Q: What stands out about this site on the target, a RidA family protein from Halobacteria?

A: A helix-borne glutamate sits between two arginines of the starting nanobody, with more glutamates further along the helix. All structures and outcomes here are computed predictions, not assay measurements.

Q: Both chains are numbered sequentially, without an antibody scheme.

Target: MKPIEPAGHSPPVPISPGVTHDDLLFVSGQVPQEPDSGRILGDDVETQTEAVLENLESVLNEADASLDDVVKTQVFLADIADFDGMNEAYETIVPEPYPARSAVEVGGLVGDILVEIEAIAVVDRD

Starting binder: QVQLVESGGGLVQAEGSLRLSCLVSGDTFNAILQGWYRQAPGKQREFVARILRSGGINYADSVRGRFTISKDNSKKTLYLQMGSLQPEDTAVYYCRLLLDDDYWGQGTQVTVSS

Modelled complex:
């Protein structure tokens, strides 16, 4: 198990931003935070999804991967009514062919956020 | 305070080219994303192109292969090179930065005549 950490930022909670094992990279759920300040970016799900996906790609890039290497995403929404807004932003950033996906409404997200996304990618060994 | 000033719009014939510039004034050019959007009369503003902080570049399907987004950090300028322009590209083009807040320029008009 090899932890991945973007730009030397250690999370304030007991997680690794990403973990590689063999040819898989597991990316922790990303939230719509500006990486340096921790400020939540955007009041709507579209903007928050953009920020989430940029944060996800930053973790991927630390493992020499990108969104092209993602094979699975899981989208957690505060409100299922935001599904279309999430898709609108998602489809402009996530390249085809699209990864396998679940998108669900959850009972709560940490912080006052609308969306969180985790991912699994295929990466080179070593 | 961050300000965005677009320039380079104008009237051009179909199949022509334009280069749009967005000058960023302010303390940081380190946006989460930076990009171009456009709004034709009577239509909603739509995504055109963006650069992510991570280096990823995205294009709307309608402009892929014809438009190129780039930036010059030393000049604090975001560019949109538009080629093979068609009348349906006629719109006001807006520069956007998602930084510590969501910043938008005032827009520059692009008009493509047939």
């Amino acid at each position: 198990m090899k932890p991945i950490e973007p730009a030397g930022h250690s999370p304030p909670v007991p997680i690794s931003p990403g973990v590689t094992h063999d040819d898989l990279l597991f990316v922790s759920g990303q939230v719509p935070q500006e990486p340096d300040s921790g400020r939540i970016l955007g009041d709507d799900v579209e903007t928050q999804t953009e920020a989430v996906l940029e944060n996800l790609e930053s973790v991927l890039n630390e493992a020499d991967a990108s969104l092209d290497d993602v094979v699975k995403t899981q989208v957690f929404l505060a409100d299922i009514a935001d599904f279309d807004g999430m898709n609108e932003a998602y489809e402009t950033i996530v390249p085809e062919p699209y990864p396998a996906r679940s998108a669900v409404e959850v009972g709560g997200l940490v912080g006052d956020i609308l969306v969180e996304i985790e991912a699994i990618a295929v990466v080179d060994r070593d | 305070q961050v300000q965005l000033v677009e320039s380079g719009g104008g009237l051009v014939q179909a199949e022509g080219s334009l280069r749009l510039s967005c000058l960023v004034s302010g303390d940081t050019f380190n946006a989460i994303l930076q990009g171009w959007y456009r709004q034709a009369p009577g239509k909603q503003r739509e995504f055109v192109a963006r650069i992510l902080r991570s280096g990823g570049i995205n294009y709307a399907d309608s402009v892929r292969g014809r438009f190129t987004i780039s930036k010059d950090n030393s000049k604090k300028t975001l560019y949109l090179q538009m080629g093979s322009l068609q009348p349906e590209d006629t719109a006001v083009y807006y520069c956007r930065l998602l930084l510590d807040d969501d910043y938008w320029g005032q827009g520059t008009q692009v008009t493509v005549s047939s």

How do they meet?

A: That glutamate, target E50, forms salt bridges with binder R50 and R96. The binder's CDR2 follows target E54, E57 and N61 and reaches T92 and I93. CDR1 and CDR3 meet the target loop carrying P35, R39 and L41. Every substitution is in the binder, made on the best design so far, the template.

Q: Is I32F+L33G+R96Y likely to hurt the interaction?

A: Yes, badly, by prediction. No reliable complex emerges. Losing R96's salt bridge to target E50 could be responsible, but so could disturbing I32 and L33, which rest against target E54 and E50 respectively.

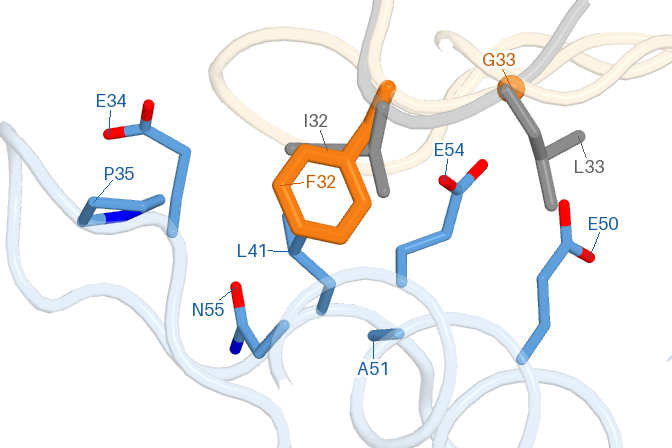
I32F and L33G near target P35, L41, E50 and E54, with old side chains gray, new ones orange and target residues blue. The close-ups each come from a single predicted structure, whose polar contacts are dashed; a bond that most other predictions lack is treated as absent in the text.

Q: Does L98W leave affinity intact?

A: No, predicted affinity drops sharply, and the binder's placement becomes uncertain. L98 in CDR3 nestles against target L41 and T47, where tryptophan is probably too bulky.

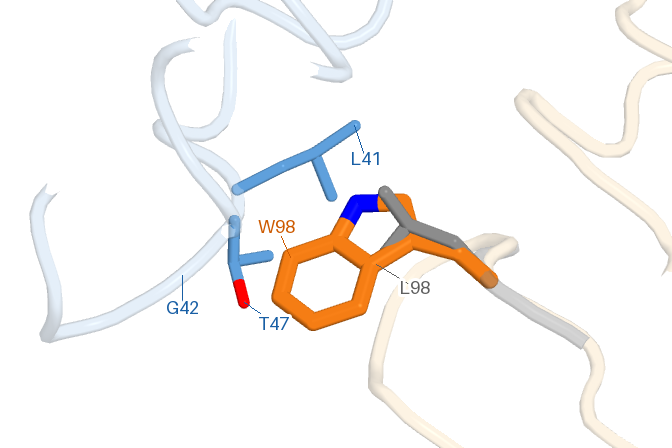
L98W overlaid on the template's pose, beside target L41, G42 and T47.

Q: Would L52V be preferred over the template?

A: No, the template is predicted to bind far better. L52 in CDR2 lies against target E54, and the variant finds no convincing fit. Shorter, β-branched valine may not reach that glutamate's carbon stem.

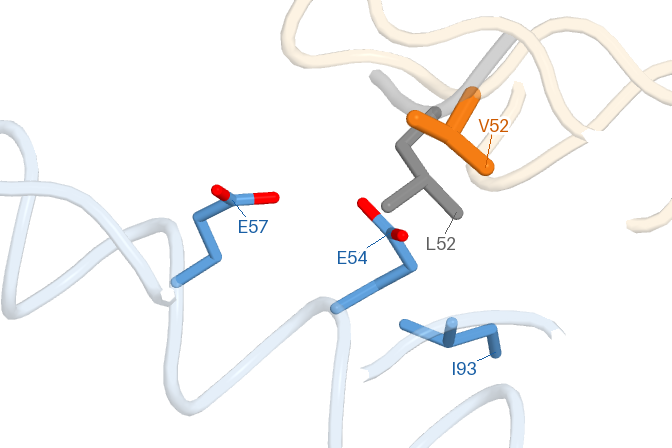
L52V beside target E54, E57 and I93.

Q: Only variants that improve binding are worth keeping. Does I32L+L33A+L99Y qualify?

A: It doesn't; predicted binding goes down. Binder position 32 loses target L41, A33 only grazes E50, and Y99 stays peripheral. Hydrogen bonds from binder Y37 to target E50 and binder S54 to target E54 also vanish. Thinner CDR1 packing is a plausible cause.

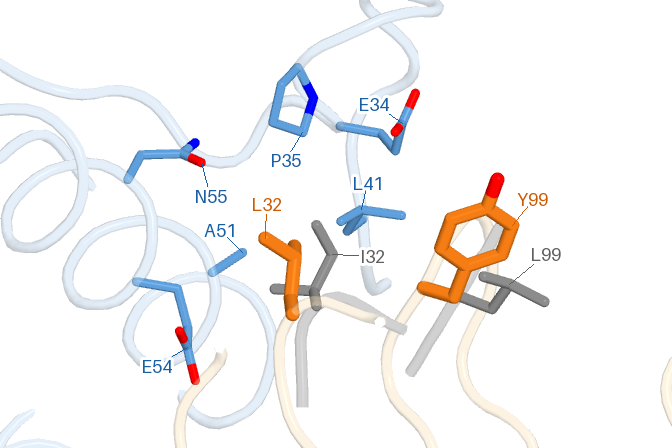
I32L and L99Y near target E34, P35, L41 and E54.

Q: Does Q34M+S54A+G56S represent an improvement?

A: Yes, a predicted improvement, and it becomes the template. In CDR2, A54 gives up serine's side-chain hydrogen bonds but keeps backbone bonds to target E54 and N61. S56 hydrogen-bonds to target E57, which glycine only brushed, and binder R53 gains a backbone bond to E54. Binder position 34 makes no lasting contact either way. CDR2 may sit better, though no substitution is isolated.

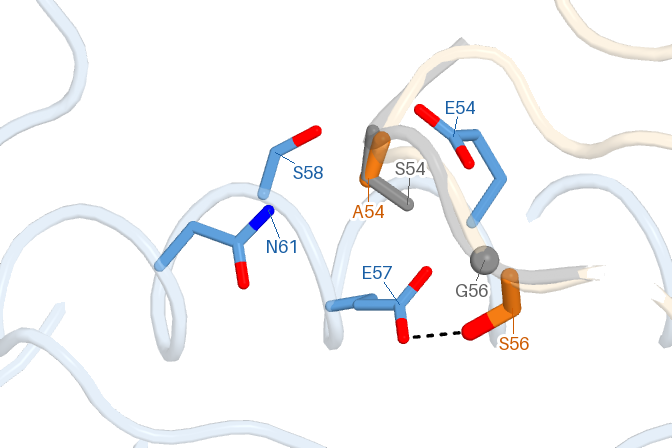
S54A and G56S beside target E54, E57, S58 and N61.

Q: Is binding better after A54Q+R96H, or not?

A: Not. It is predicted to be much worse, with no dependable pose. Glutamine may crowd the spot where A54 hugs the target helix, while shorter, mostly neutral histidine is a poor stand-in for R96's salt bridge to target E50.

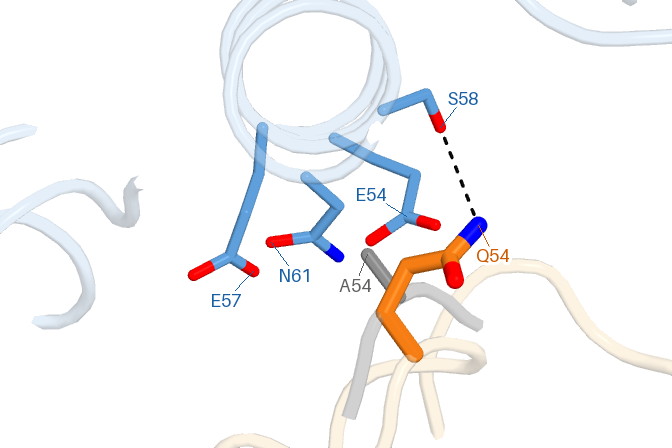
A54Q beside target E54, E57, S58 and N61.

Q: Should I expect I32V+L52P+D100F to hurt the interaction?

A: Yes, severely; the prediction cannot settle on a complex. The old residues touched target L41, E54 and R39, the last through D100's backbone. Proline is a suspect, since it could distort CDR2 at a position where valine already failed.

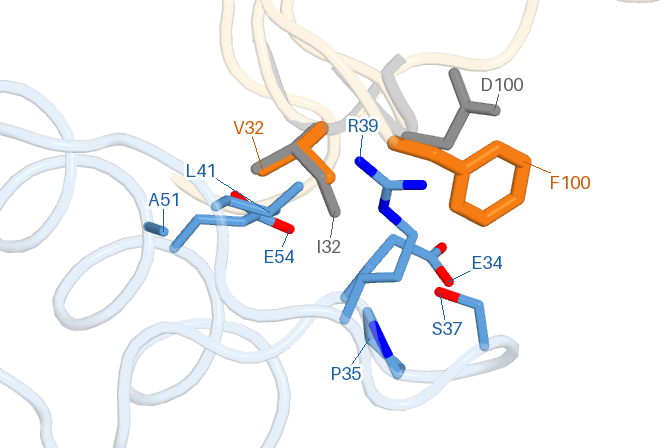
D100F and I32V overlaid on the template's pose, near target P35, R39, L41 and E54.

Q: Does affinity survive S56R+R96H+D101W?

A: No, computed affinity falls steeply, leaving no trustworthy contacts. Binder D101 was marginal, but S56 bonded to target E57 and R96 to T47 and E50. Adding an arginine in CDR2 apparently cannot offset the other changes.

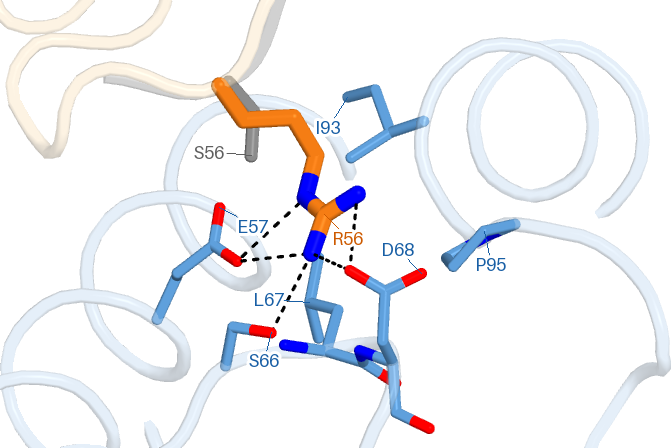
S56R near target E57, L67, D68 and I93.

Q: Would L33V+G55I+L99Y engage the target better than the template?

A: No, the template is strongly favored, and the variant's modelled position is unreliable. Binder L33 touched target E50, while G55 and L99 only skimmed the surface. Isoleucine might strain a CDR2 turn that needs glycine, but the contacts don't identify a cause.

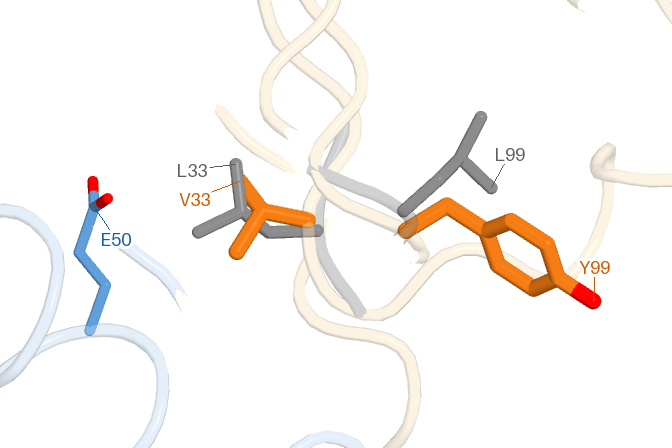
L99Y and L33V, with target E50.

Q: Does G55E+N58H earn a place?

A: It doesn't; predicted binding goes far down, without a clear pose. Binder E55 would put negative charge near target E57. Histidine may also fail to reproduce N58's hydrogen bond to the backbone of target T92 and its fit against I93.

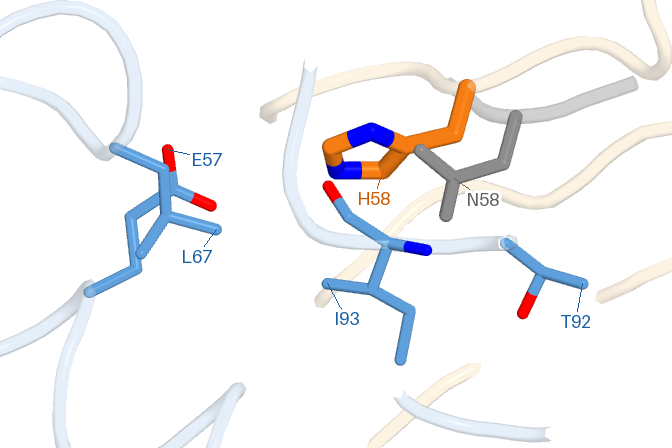
N58H near target E57, L67, T92 and I93.

Q: Is I32L+A54S an improvement?

A: No, a large predicted regression. Binder L32 trades target L41 for P35 and A51. S54 hydrogen-bonds to target E57 but loses the backbone bond to N61, and binder L52 and R53 both let go of target E54. The extra hydroxyl bond seems not to repay a loosened CDR2.

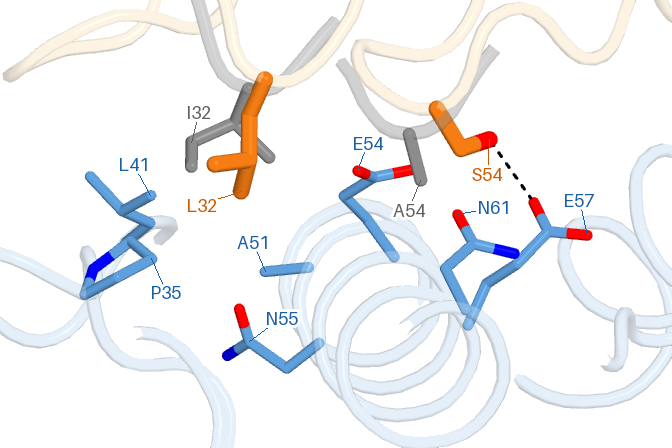
I32L and A54S near target L41, E54, E57 and N61.

Q: Is binding better after I32N+A54D+N58L?

A: No, far worse by prediction, with the docking unresolved. Binder N32 puts a polar group by target L41, D54 brings an acid toward target E54 and E57, and L58's side chain cannot hydrogen-bond to T92. Any could contribute.

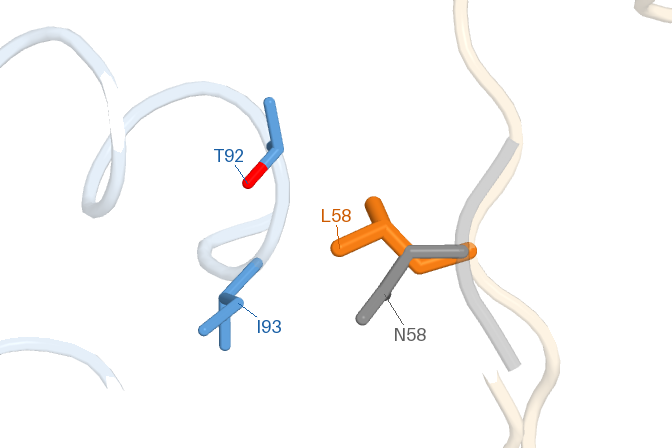
N58L overlaid on the template's pose, beside target T92 and I93.

Q: Is R53K+N58R+D100G likely to do harm?

A: Yes, a great deal is predicted, and no credible complex forms. Binder R53 had a salt bridge to target E34, N58 fitted against T92 and I93, and D100's backbone bonded to R39. The added positive charge suits an acidic target, so shape may be the problem.

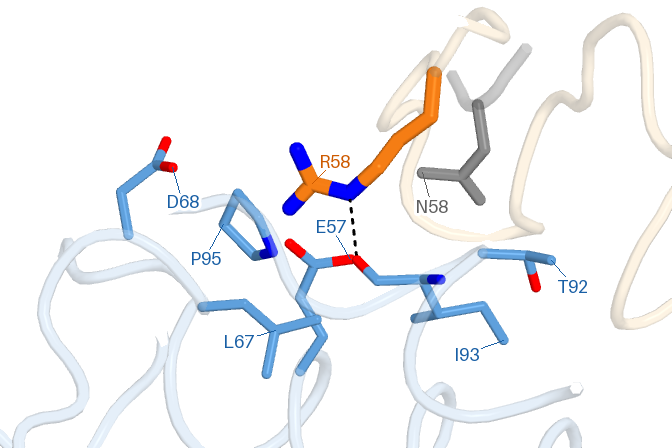
N58R near target E57, D68, T92 and I93.

Q: Does L33V leave affinity intact?

A: Predicted affinity actually increases, and this is the new template. In CDR1, valine leans on target E50 just as leucine did, so the contacts don't explain the gain. The earlier failure of L33V+G55I+L99Y now points toward the other two substitutions.

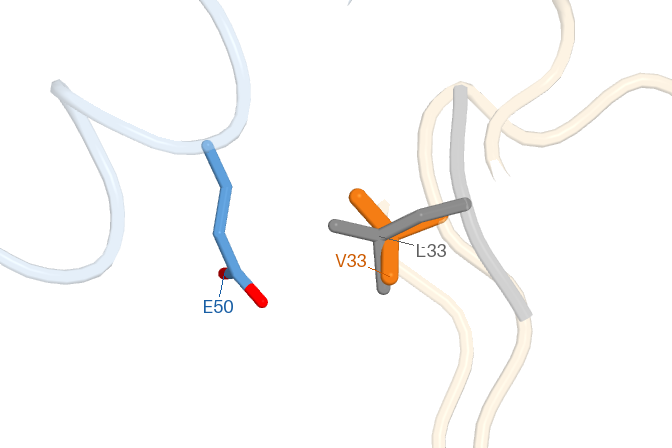
L33V beside target E50.

Q: Would I32Y+L99Y be preferred over the template?

A: No, the template is predicted to bind better. Binder Y32 keeps isoleucine's contacts, adds target P35 and A51, and hydrogen-bonds to N55, while Y99 merely brushes L41. The wider contact doesn't account for the loss, though every variant carrying L99Y has fared worse.

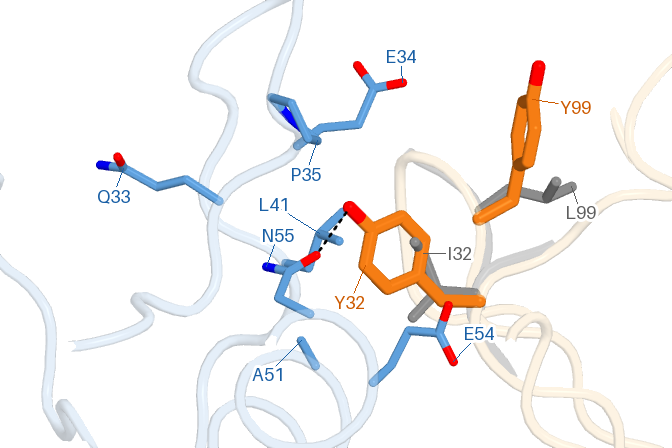
I32Y and L99Y near target E34, P35, L41 and N55.

Q: Does I32Y+D102V qualify for keeping?

A: It does; predicted binding goes up, making it the template. Here binder Y32 hydrogen-bonds to target E34 and lies against P35, L41 and E54. V102 only grazes target T47, but removes a negative charge near an acidic surface. Binder R96 regains its bond to T47, while R53's salt bridge to E34 and D100's bond to R39 disappear. Tyrosine's different partners in the two rounds seem to matter, so neither substitution takes sole credit.

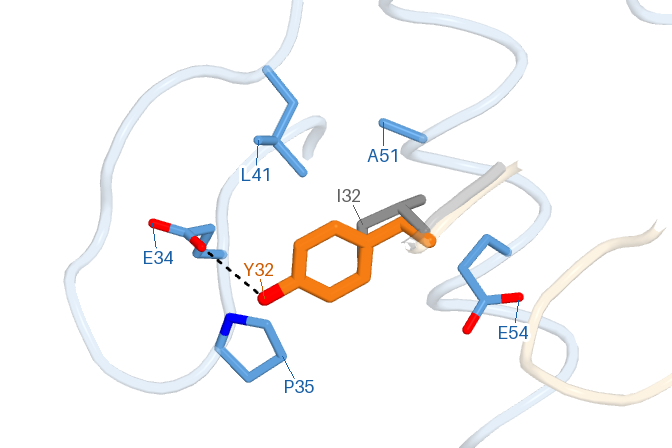
I32Y beside target E34, P35, L41, A51 and E54.

Q: Does L52R+R53H+L99V represent an improvement?

A: No, a major predicted regression. Binder R52 forms salt bridges with target E54 and E57, H53 keeps the backbone bond to E54, and V99 remains peripheral. But binder A54 loses its backbone bond to E54, and Y32 shifts from target E34 to N55. The new charge pairs may come at the expense of fit.

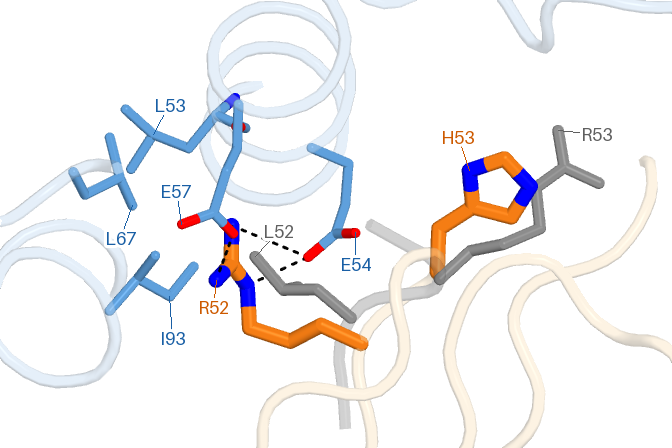
L52R and R53H near target E54, E57 and I93.

Q: Is binding better after R50Y+R53K+L98W, or not?

A: Not. It is predicted to be far worse, with no firm placement. Tyrosine cannot replace binder R50's salt bridge to target E50, although K53 could in principle keep the backbone bond to target E54. L98W already failed alone and may be explanation enough.

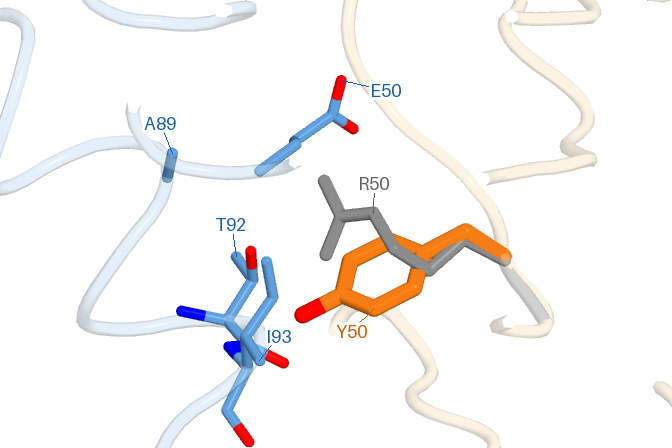
R50Y overlaid on the template's pose, near target E50, A89, T92 and I93.

Q: Which design is best overall?

A: The one carrying I32Y+L33V+Q34M+S54A+G56S+D102V. It has a confidently modelled interface and is predicted to bind far better than the start.

Final binder: QVQLVESGGGLVQAEGSLRLSCLVSGDTFNAYVMGWYRQAPGKQREFVARILRAGSINYADSVRGRFTISKDNSKKTLYLQMGSLQPEDTAVYYCRLLLDDVYWGQGTQVTVSS

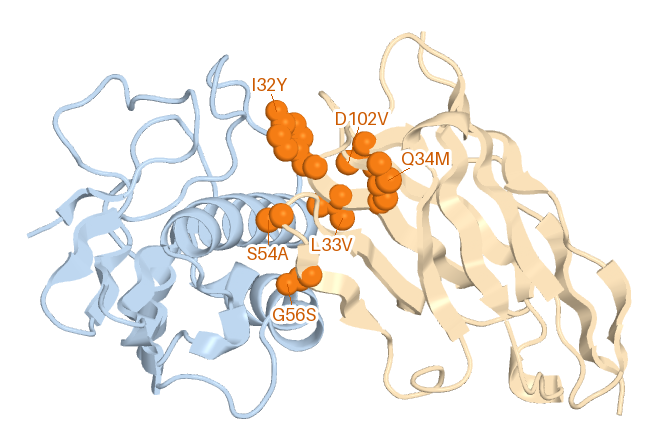
The final complex, with the target pale blue, the binder pale orange and side chains that differ from the start as orange spheres.

Q: What does this target want from a binder?

A: The predictions favor binder R50 and R96 pairing with target E50, and compact V33 beside it. They favor leucine at binder 52 against target E54, and at 98 against L41 and T47. Along the helix, small binder A54 and S56 accompany backbone bonds to target E54, E57 and N61. Binder F47 and N58 cover the T92 patch, and Y32 fares best when bonded to target E34.

They disfavor tryptophan at binder 98 and valine at 52, each of which failed alone. Less certainly, since these changes came in combinations, they disfavor replacing R50, R96, G55 or N58, enlarging A54, and tyrosine at 99. Even on this acidic surface, preserving the close fit appears to matter more than adding arginines.